# Tuning a nanobody against the putative esterase SSO1253

The target is the putative esterase SSO1253, from Sulfolobaceae: MKNKNLFPMLSVSEVNELLKQEEIFNFIGIEFEKLEKGYSRLKFNFNEKLTRIGGILHGGVVFSAVDYAGSYAVRTLDKVKDGVTAELKINFLKPMKEGPFTVEPRVISEGKRLVVVDISAYDGNSNLCAKALGTWVVYRETNSETQLSS

The starting binder is a 125-residue nanobody: QVQLVETGGGLVQTGGSLRLSCKASGRISDSYLMGWFRQAPGKERDFVAKILGSGGVTTYADSVKGRFTISRDNASNMVYLLMNNLKPEDTAVYYCAATDARYSLFTFDSPDAYWGQGTQVTVSS

The two are predicted to dock like this:
């Protein structure tokens, strides 16, 4: 019988606090707003330091936010210990000039090792500005999990 | 490797107070989630409280909210549980637990979590 701890996964507040240890998270100014099974939502604000020449968000910044959002949607799945991005394709649909920006992934296929995630990014006017599809390789807890009962 | 040793358990009357201490061997980084669990005879282990080193974010079980306070002193590698207004229902073995929260959202459910040996708290009527 597995240990039936009532400890849920980390809260949004805990995840945001832990991720402050990562310089790129802080530099972009990412804040997660929601974490649910197979879903996440994050936001970040416009900042001139995040722009390319021409005054719109750098594509690499958008890509980084999309990767963060997808990774944490995957981490909400049952017994996922860790996950790494295997493939992430992004289409940039509209320039991102006005924040706050929102990124929303949803898991659309969940296998033992491979998880496919559909990801949308929006500007402050709710325009769909980027669309991504990615695959994560996941590592799950084994069947022996937490061994607290004897 | 983290080893945890709980102290401060004992016998106390209903309405009384007690402070549990958990000494961690090695340095507990800000990425560690520390918590207290309890197990009454014949029952499953229940969550009591947790604290994240970074930012001091705390969470409590509903049954102890407003009565118990978790705190952490990183300089001394100590985690505390101050228990006020104790009730007979709080009688249990109390366990300190620790897990590295950087990579897994499913913290104390992980086999990588560290657990202390427990300390008995008995609340008499």
């Amino acid at each position: 019988m597995k240990n039936k701890n009532l400890f849920p996964m980390l809260s949004v507040s805990e995840v945001n606090e832990l991720l402050k240890q990562e310089e790129i998270f802080n530099f972009i100014g990412i804040e997660f707003e929601k974490l649910e099974k197979g879903y996440s939502r994050l936001k970040f604000n416009f900042n001139e330091k995040l722009t390319r020449i021409g005054g719109i968000l750098h594509g690499g910044v958008v890509f980084s936010a999309v990767d963060y959002a997808g990774s944490y949607a995957v981490r909400t799945l049952d017994k996922v210990k860790d996950g790494v991005t295997a493939e992430l394709k992004i289409n940039f649909l509209k320039p991102m000039k006005e924040g706050p920006f929102t990124v929303e992934p949803r898991v659309i296929s969940e296998g033992k090792r491979l998880v496919v995630v559909d990801i949308s990014a929006y500007d402050g006017n709710s325009n769909l500005c980027a669309k991504a599809l990615g695959t994560w390789v996941v590592y799950r807890e084994t069947n022996s999990e937490t061994q607290l009962s004897s | 490797q983290v080893q945890l040793v709980e102290t401060g358990g004992g016998l106390v009357q209903t309405g009384g107070s007690l402070r549990l201490s958990c000494k961690a061997s090695g340095r507990i980084s800000d990425s560690y989630l520390m918590g207290w669990f309890r197990q009454a005879p014949g029952k499953e282990r229940d969550f009591v409280a947790k604290i994240l080193g970074s930012g001091g974010v705390t969470t409590y079980a509903d049954s102890v909210k407003g009565r118990f306070t978790i705190s952490r002193d990183n300089a001394s590698n100590m985690v505390y549980l101050l228990m006020n207004n104790l009730k007979p229902e709080d009688t249990a073995v109390y366990y300190c637990a620790a897990t590295d929260a950087r990579y897994s959202l499913f913290t104390f459910d992980s086999p990588d979590a560290y657990w202390g040996q427990g300390t008995q708290v008995t609340v008499s009527s």

The site combines the target's N-terminal loop, including hydrophobic F7, P8, M9 and L10, with a helix bearing E14, E17, L18 and Q21. Another helix supplies Y72, R75 and T76, and charged K81, D82 and E141 lie nearby. The nanobody's CDR2 loop meets the first helix, while CDR3 covers much of the rest.

Numbering runs sequentially along each chain, without an antibody scheme. Each step mutates the best design so far, called the parent. All structures and outcomes here come from computation, not from experiment.

## Step 1: F106A

F106, in CDR3, rests against target M9, T76 and L77. With alanine in its place, the design ranks better and becomes the parent.

A106 makes no lasting contact, but its neighbour T107 gains a hydrogen bond to the backbone of target P8 and contact with M9. Removing the ring may let CDR3 settle closer to the target's N-terminal loop.

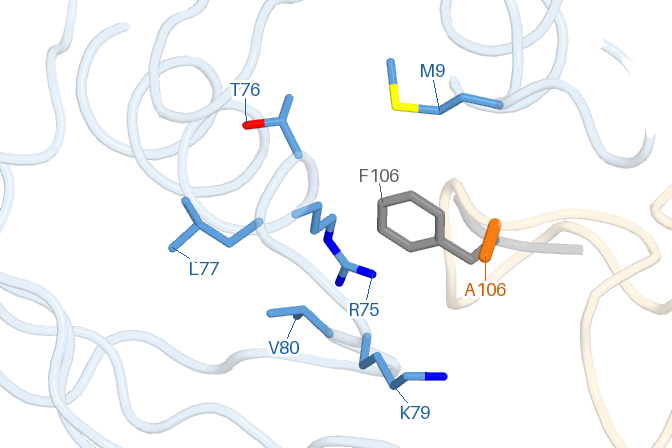
F106A near target M9, T76 and L77, with the old side chain in gray, the new one in orange and target residues in blue. The close-ups each come from a single predicted structure, whose polar contacts are dashed; the text counts only contacts that most of the models share.

## Step 2: S54N

In CDR2, S54 hydrogen-bonds to target E17. Asparagine here is inferior by the score, so serine stays.

N54 only grazes E17. Its amide can donate hydrogen bonds too, but the longer side chain probably places the donor poorly.

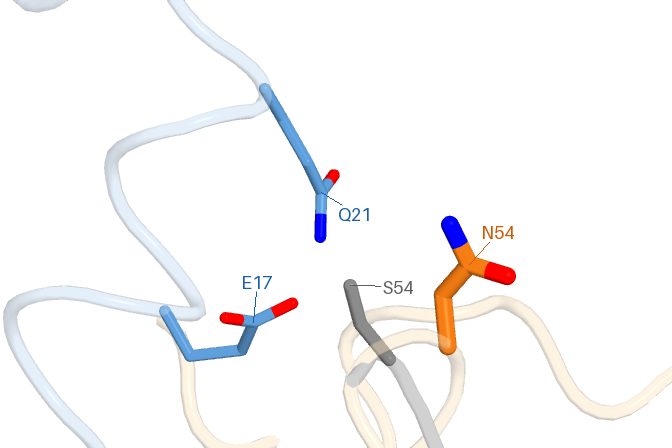
S54N beside target E17 and Q21.

## Step 3: L33H

L33, in CDR1, makes only glancing contact with target L10 and E14. Changing it to histidine ranks far worse, and the mutation is dropped.

The nanobody can no longer be placed reliably on the target, so there are no new contacts to read. Leucine may support the binding loops in a way that a polar ring cannot.

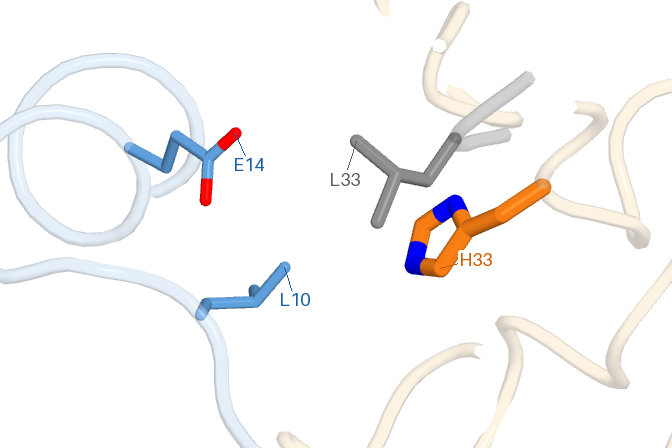
L33H with target L10 and E14.

## Step 4: L33S/Y103I

This step puts serine in place of L33, near target L10 and E14, and isoleucine in place of CDR3's Y103, which has a backbone hydrogen bond with target R75. The pair is far inferior by the score, and the parent stands.

Again, no trustworthy complex emerges. The loss cannot be assigned to either mutation, though it fits the idea that position 33 prefers a hydrophobic residue.

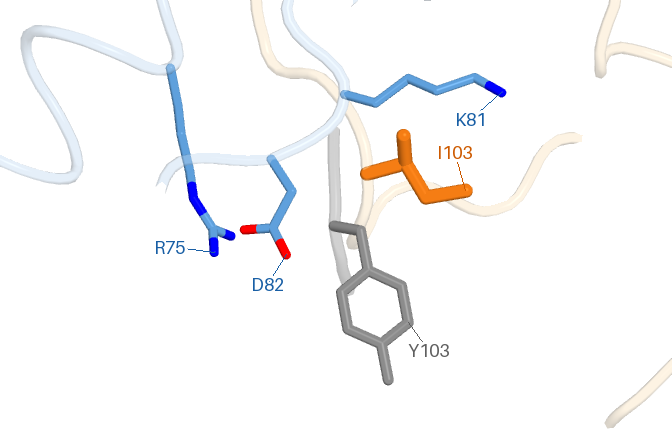
Y103I near target R75, K81 and D82.

## Step 5: L52W

CDR2's L52 lies against E14, E17 and L18 on the target helix. The tryptophan variant ranks far worse and is set aside.

Its position on the target is too uncertain to interpret. A plausible cause is that the large, rigid indole does not fit between CDR2 and the helix.

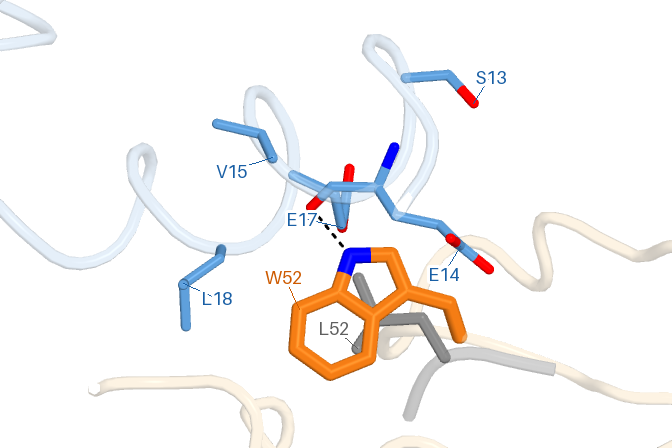
L52W alongside target E14, E17 and L18.

## Step 6: S31N/A101V

S31 in CDR1 brushes target L18 and Q21, while A101 in CDR3 sits against target L10 and L18. With asparagine and valine respectively, the design is superior by the score, and both mutations carry forward.

N31 hydrogen-bonds to Q21, and V101 meets the same leucines with a larger hydrophobic surface. Binder Y103 gains contact with target D82. Meanwhile, binder F47 and K50 leave target P8, and S54 loses its bond to target E17. The new hydrogen bond or the fuller packing could explain the gain, and this step cannot separate them.

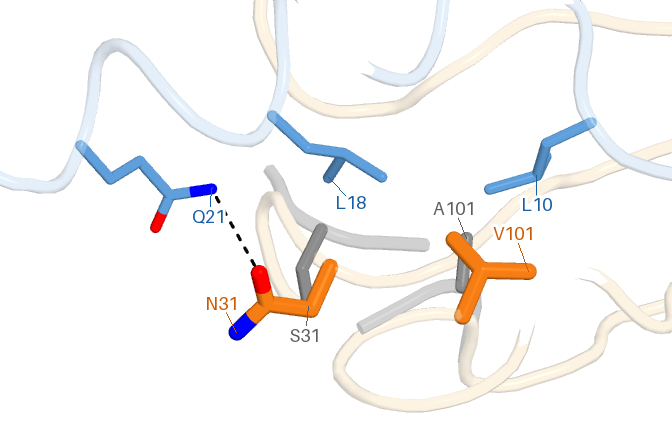
S31N and A101V with target L10, L18 and Q21.

## Step 7: S104G

S104, in CDR3, hydrogen-bonds to the backbone of target V80 and leans on K81. Cutting it back to glycine ranks worse, leaving the parent unchanged.

G104 forms a backbone-to-backbone hydrogen bond with K81, but the V80 bond is gone, as is the contact between binder W115 and target F7. The lost hydroxyl and a more flexible loop may outweigh the new bond.

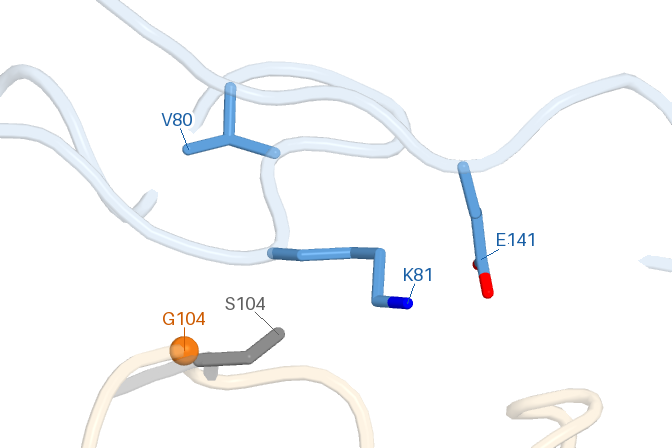
S104G near target V80, K81 and E141.

## Step 8: S104T

The same serine, in touch with target V80 and K81, now becomes threonine, which keeps the hydroxyl and adds a methyl group. This design ranks better and takes over as parent.

T104 preserves both interactions. Farther away, framework F37 meets target N5 and framework R45 hydrogen-bonds to target N3, while binder F37, F108 and D109 let go of target F7. The branched side chain may steady CDR3, though the local contacts alone do not explain the gain.

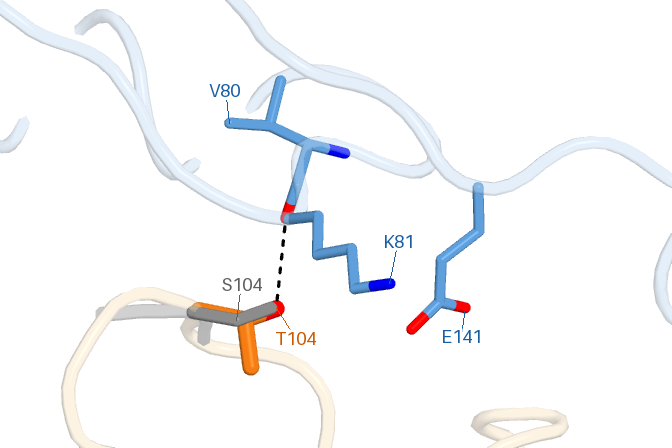
S104T near target V80, K81 and E141.

## Step 9: L105I

CDR3's L105 nestles among target M9, L10, Y72, R75 and T76, and its backbone hydrogen-bonds to that of L10. Swapping in its isomer, isoleucine, gives a design that ranks far worse. Leucine is retained.

No dependable binding arrangement is predicted. Since size and hydrophobicity hardly change, shape is the likely issue: isoleucine branches right next to the backbone, and leucine one carbon farther out.

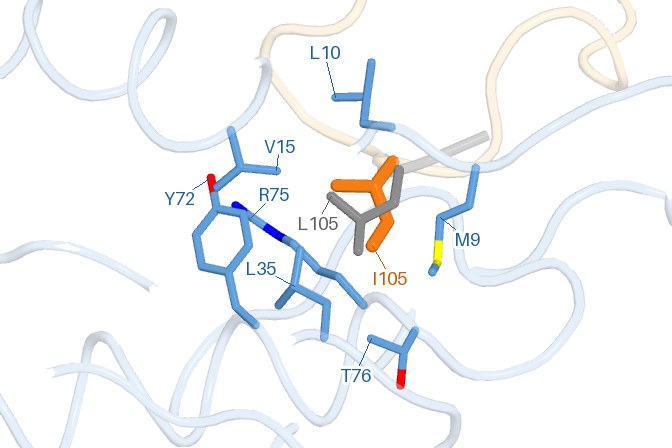
L105I among target M9, L10, Y72, R75 and T76.

## Step 10: T99V

T99, near the start of CDR3, has no persistent contact with the target. Valine, which replaces its hydroxyl with a methyl, is inferior by the score and is not kept.

V99 does not engage the target either. The framework loses its contacts with target N3 and N5, and binder F37, F108 and D109 return to target F7. The effect looks indirect, perhaps because the hydroxyl helps set the shape of the loop.

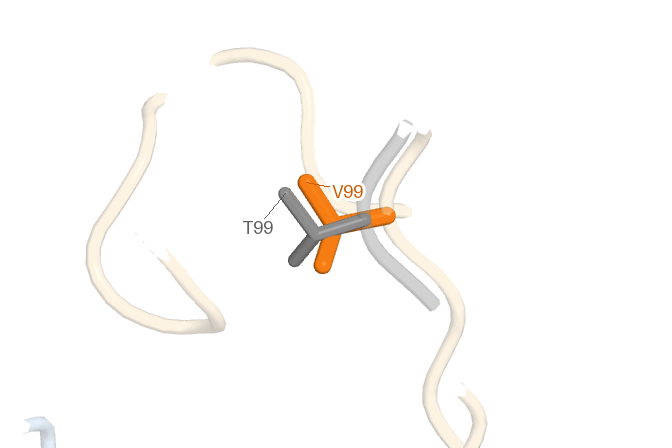
T99V, with no target residue close enough to be drawn.

## Step 11: V57Y/A106L

V57 in CDR2 touches target S13, E14 and E17, and A106 in CDR3 skims target P8. Enlarging them to tyrosine and leucine ranks far worse, so neither carries forward.

Y57 keeps S13 and E14 but loses E17, L106 reaches target K79, and framework R45 stops packing against target N3. A cost for bulk at 106 would agree with step 1, but the tyrosine could also be responsible.

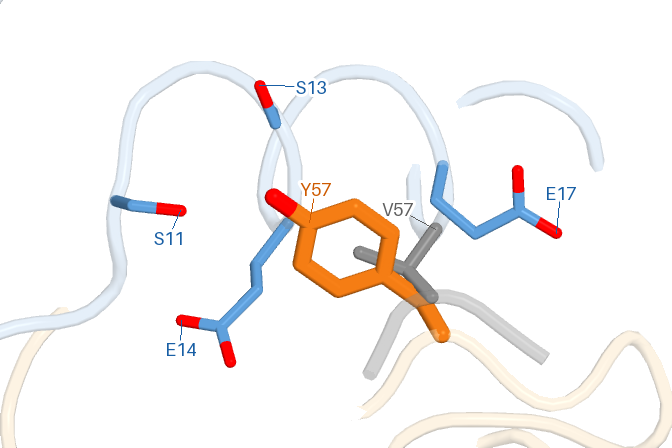
V57Y beside target S13, E14 and E17.

## Step 12: V101F/S110D

Within CDR3, V101 contacts target L10 and L18, and S110 hydrogen-bonds to target E141. With phenylalanine and aspartate in these places, the design is far inferior by the score and is discarded.

F101 makes only faint contact with L10, as does D110 with target K81 and E141. The nanobody shifts, and framework R45 loses its hydrogen bonds to target N3 and K4. The ring may be too large for the space, and aspartate may repel E141.

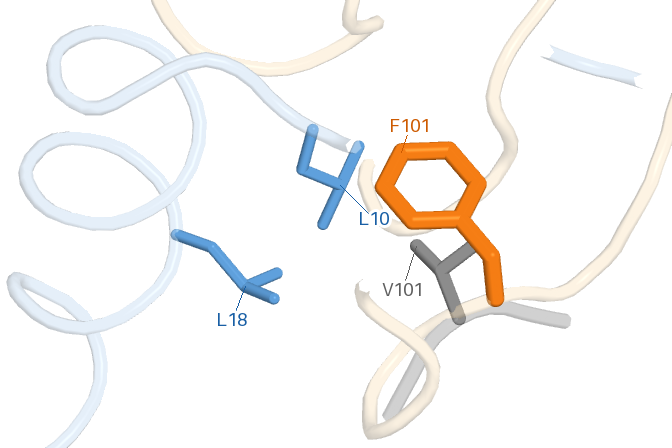
V101F with target L10 and L18.

## Step 13: S110D

Here only S110, the hydrogen-bond partner of target E141, changes to aspartate. The result ranks worse, and serine remains.

D110 forms a salt bridge with target K81, but the E141 bond disappears, the binder moves and framework R45 leaves target N3. The bridge probably cannot repay the cost of placing a negative charge near E141. The loss is smaller than in step 12, suggesting that V101F does additional harm there.

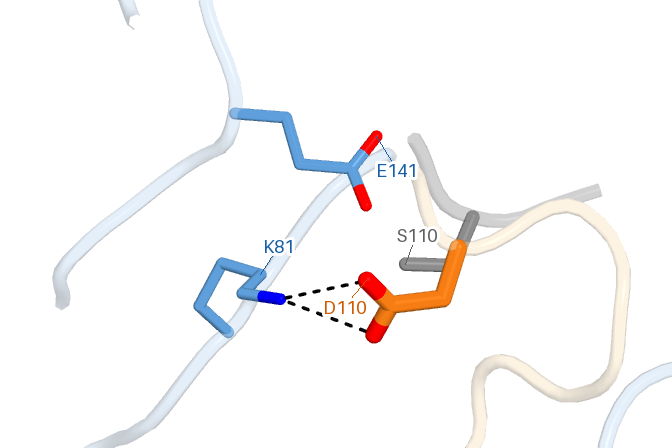
S110D with target K81 and E141.

## Step 14: V101A

V101, against target L10 and L18, reverts to the starting alanine while binder N31 stays. The reversion ranks far worse, so the parent keeps valine.

A101 still touches both leucines, but the nanobody repositions. Its framework gains contacts with target F7, P8 and E14 and loses hydrogen bonds to N3 and K4. This isolates a contribution from valine in the current parent. It probably fills a space for which alanine is too small and phenylalanine too large.

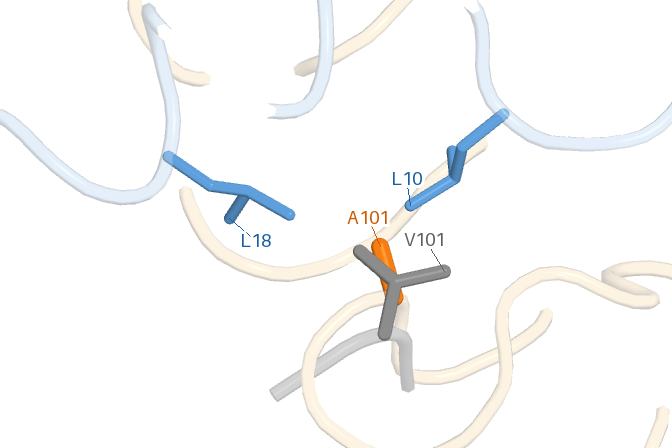
V101A with target L10 and L18.

## Step 15: V57I/L105I

Isoleucine replaces both V57, beside target S13, E14 and E17, and L105, in the pocket of target M9, L10, Y72, R75 and T76. By the score, the pair is far inferior to the parent, which stays.

Both isoleucines keep their predecessors' partners, so the local contacts do not explain the drop. The binder does shift, trading framework interactions with target N3, K4 and N5 for contacts with F7. Given step 9, L105I is the likelier cause.

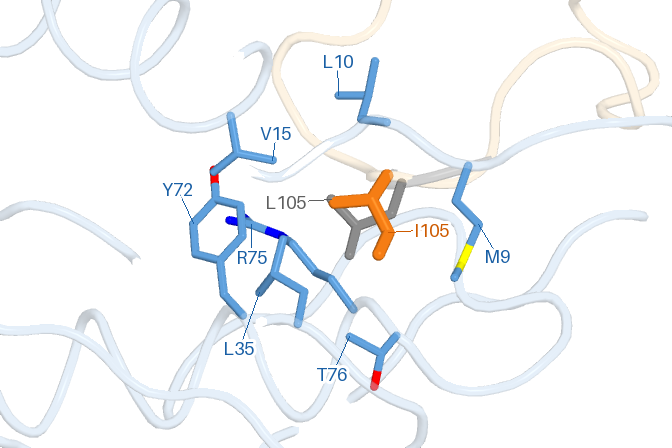
L105I surrounded by target M9, L10, Y72, R75 and T76.

## Step 16: L105H

L105, in that same pocket and bonded to the backbone of target L10, becomes histidine. This variant ranks far worse and is not adopted.

H105 touches target Y72 and hydrogen-bonds to R75, but loses M9, L10, T76 and the backbone bond as the nanobody moves. A flat, polar ring seems a poor match for the hydrophobic side of the pocket.

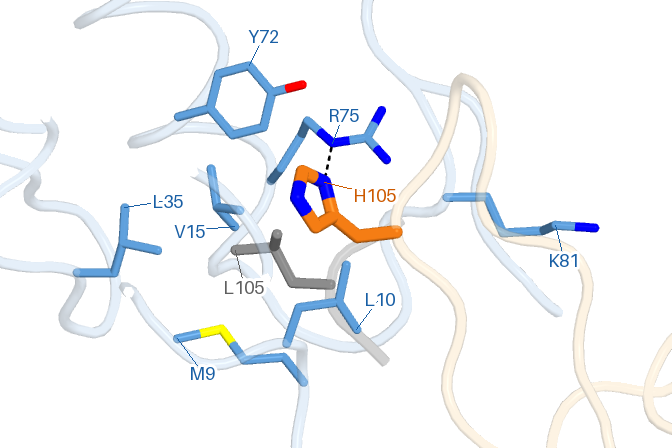
L105H near target M9, L10, Y72 and R75.

## The final design: S31N/A101V/S104T/F106A

The best design is the one from step 8: QVQLVETGGGLVQTGGSLRLSCKASGRISDNYLMGWFRQAPGKERDFVAKILGSGGVTTYADSVKGRFTISRDNASNMVYLLMNNLKPEDTAVYYCAATDVRYTLATFDSPDAYWGQGTQVTVSS

It ranks far better than the start, and its interface is predicted with moderate confidence.

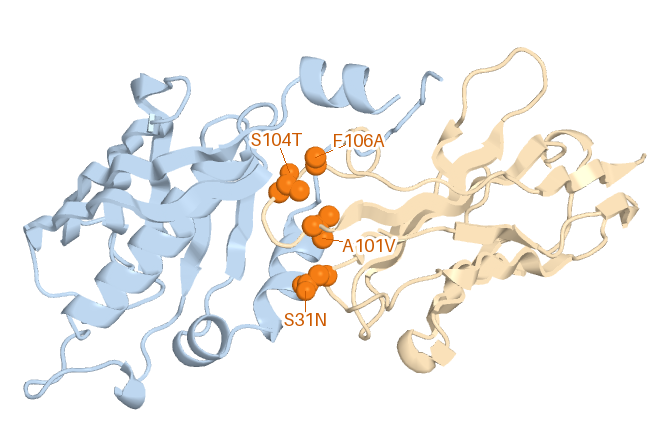
The final complex, with the target in pale blue, the binder in pale orange and the side chains that differ from the start as orange spheres.

## What this target wants from a binder

The predictions favor closely fitted aliphatic side chains in CDR3: leucine at 105, in the pocket between target M9, L10 and the Y72 helix, and valine at 101, against target L10 and L18. Alanine is preferred to phenylalanine at 106, possibly because it lets T107 reach the target backbone.

Around this core, they favor small, neutral hydrogen-bonding residues: threonine at 104 for the backbone of target V80, and serine at 110 for target E141. The final model also pairs binder N31 with target Q21, forms salt bridges from binder K50 and D112 to target E14 and K81 respectively, and lays the target's N-terminus along the framework. No single mutation tests those features directly.

The predictions argue against isoleucine or histidine at 105, alanine and probably phenylalanine at 101, glycine at 104, aspartate at 110, tryptophan at 52 and asparagine at 54. They also favor keeping L33 and T99, which appear to matter despite making little or no contact with the target.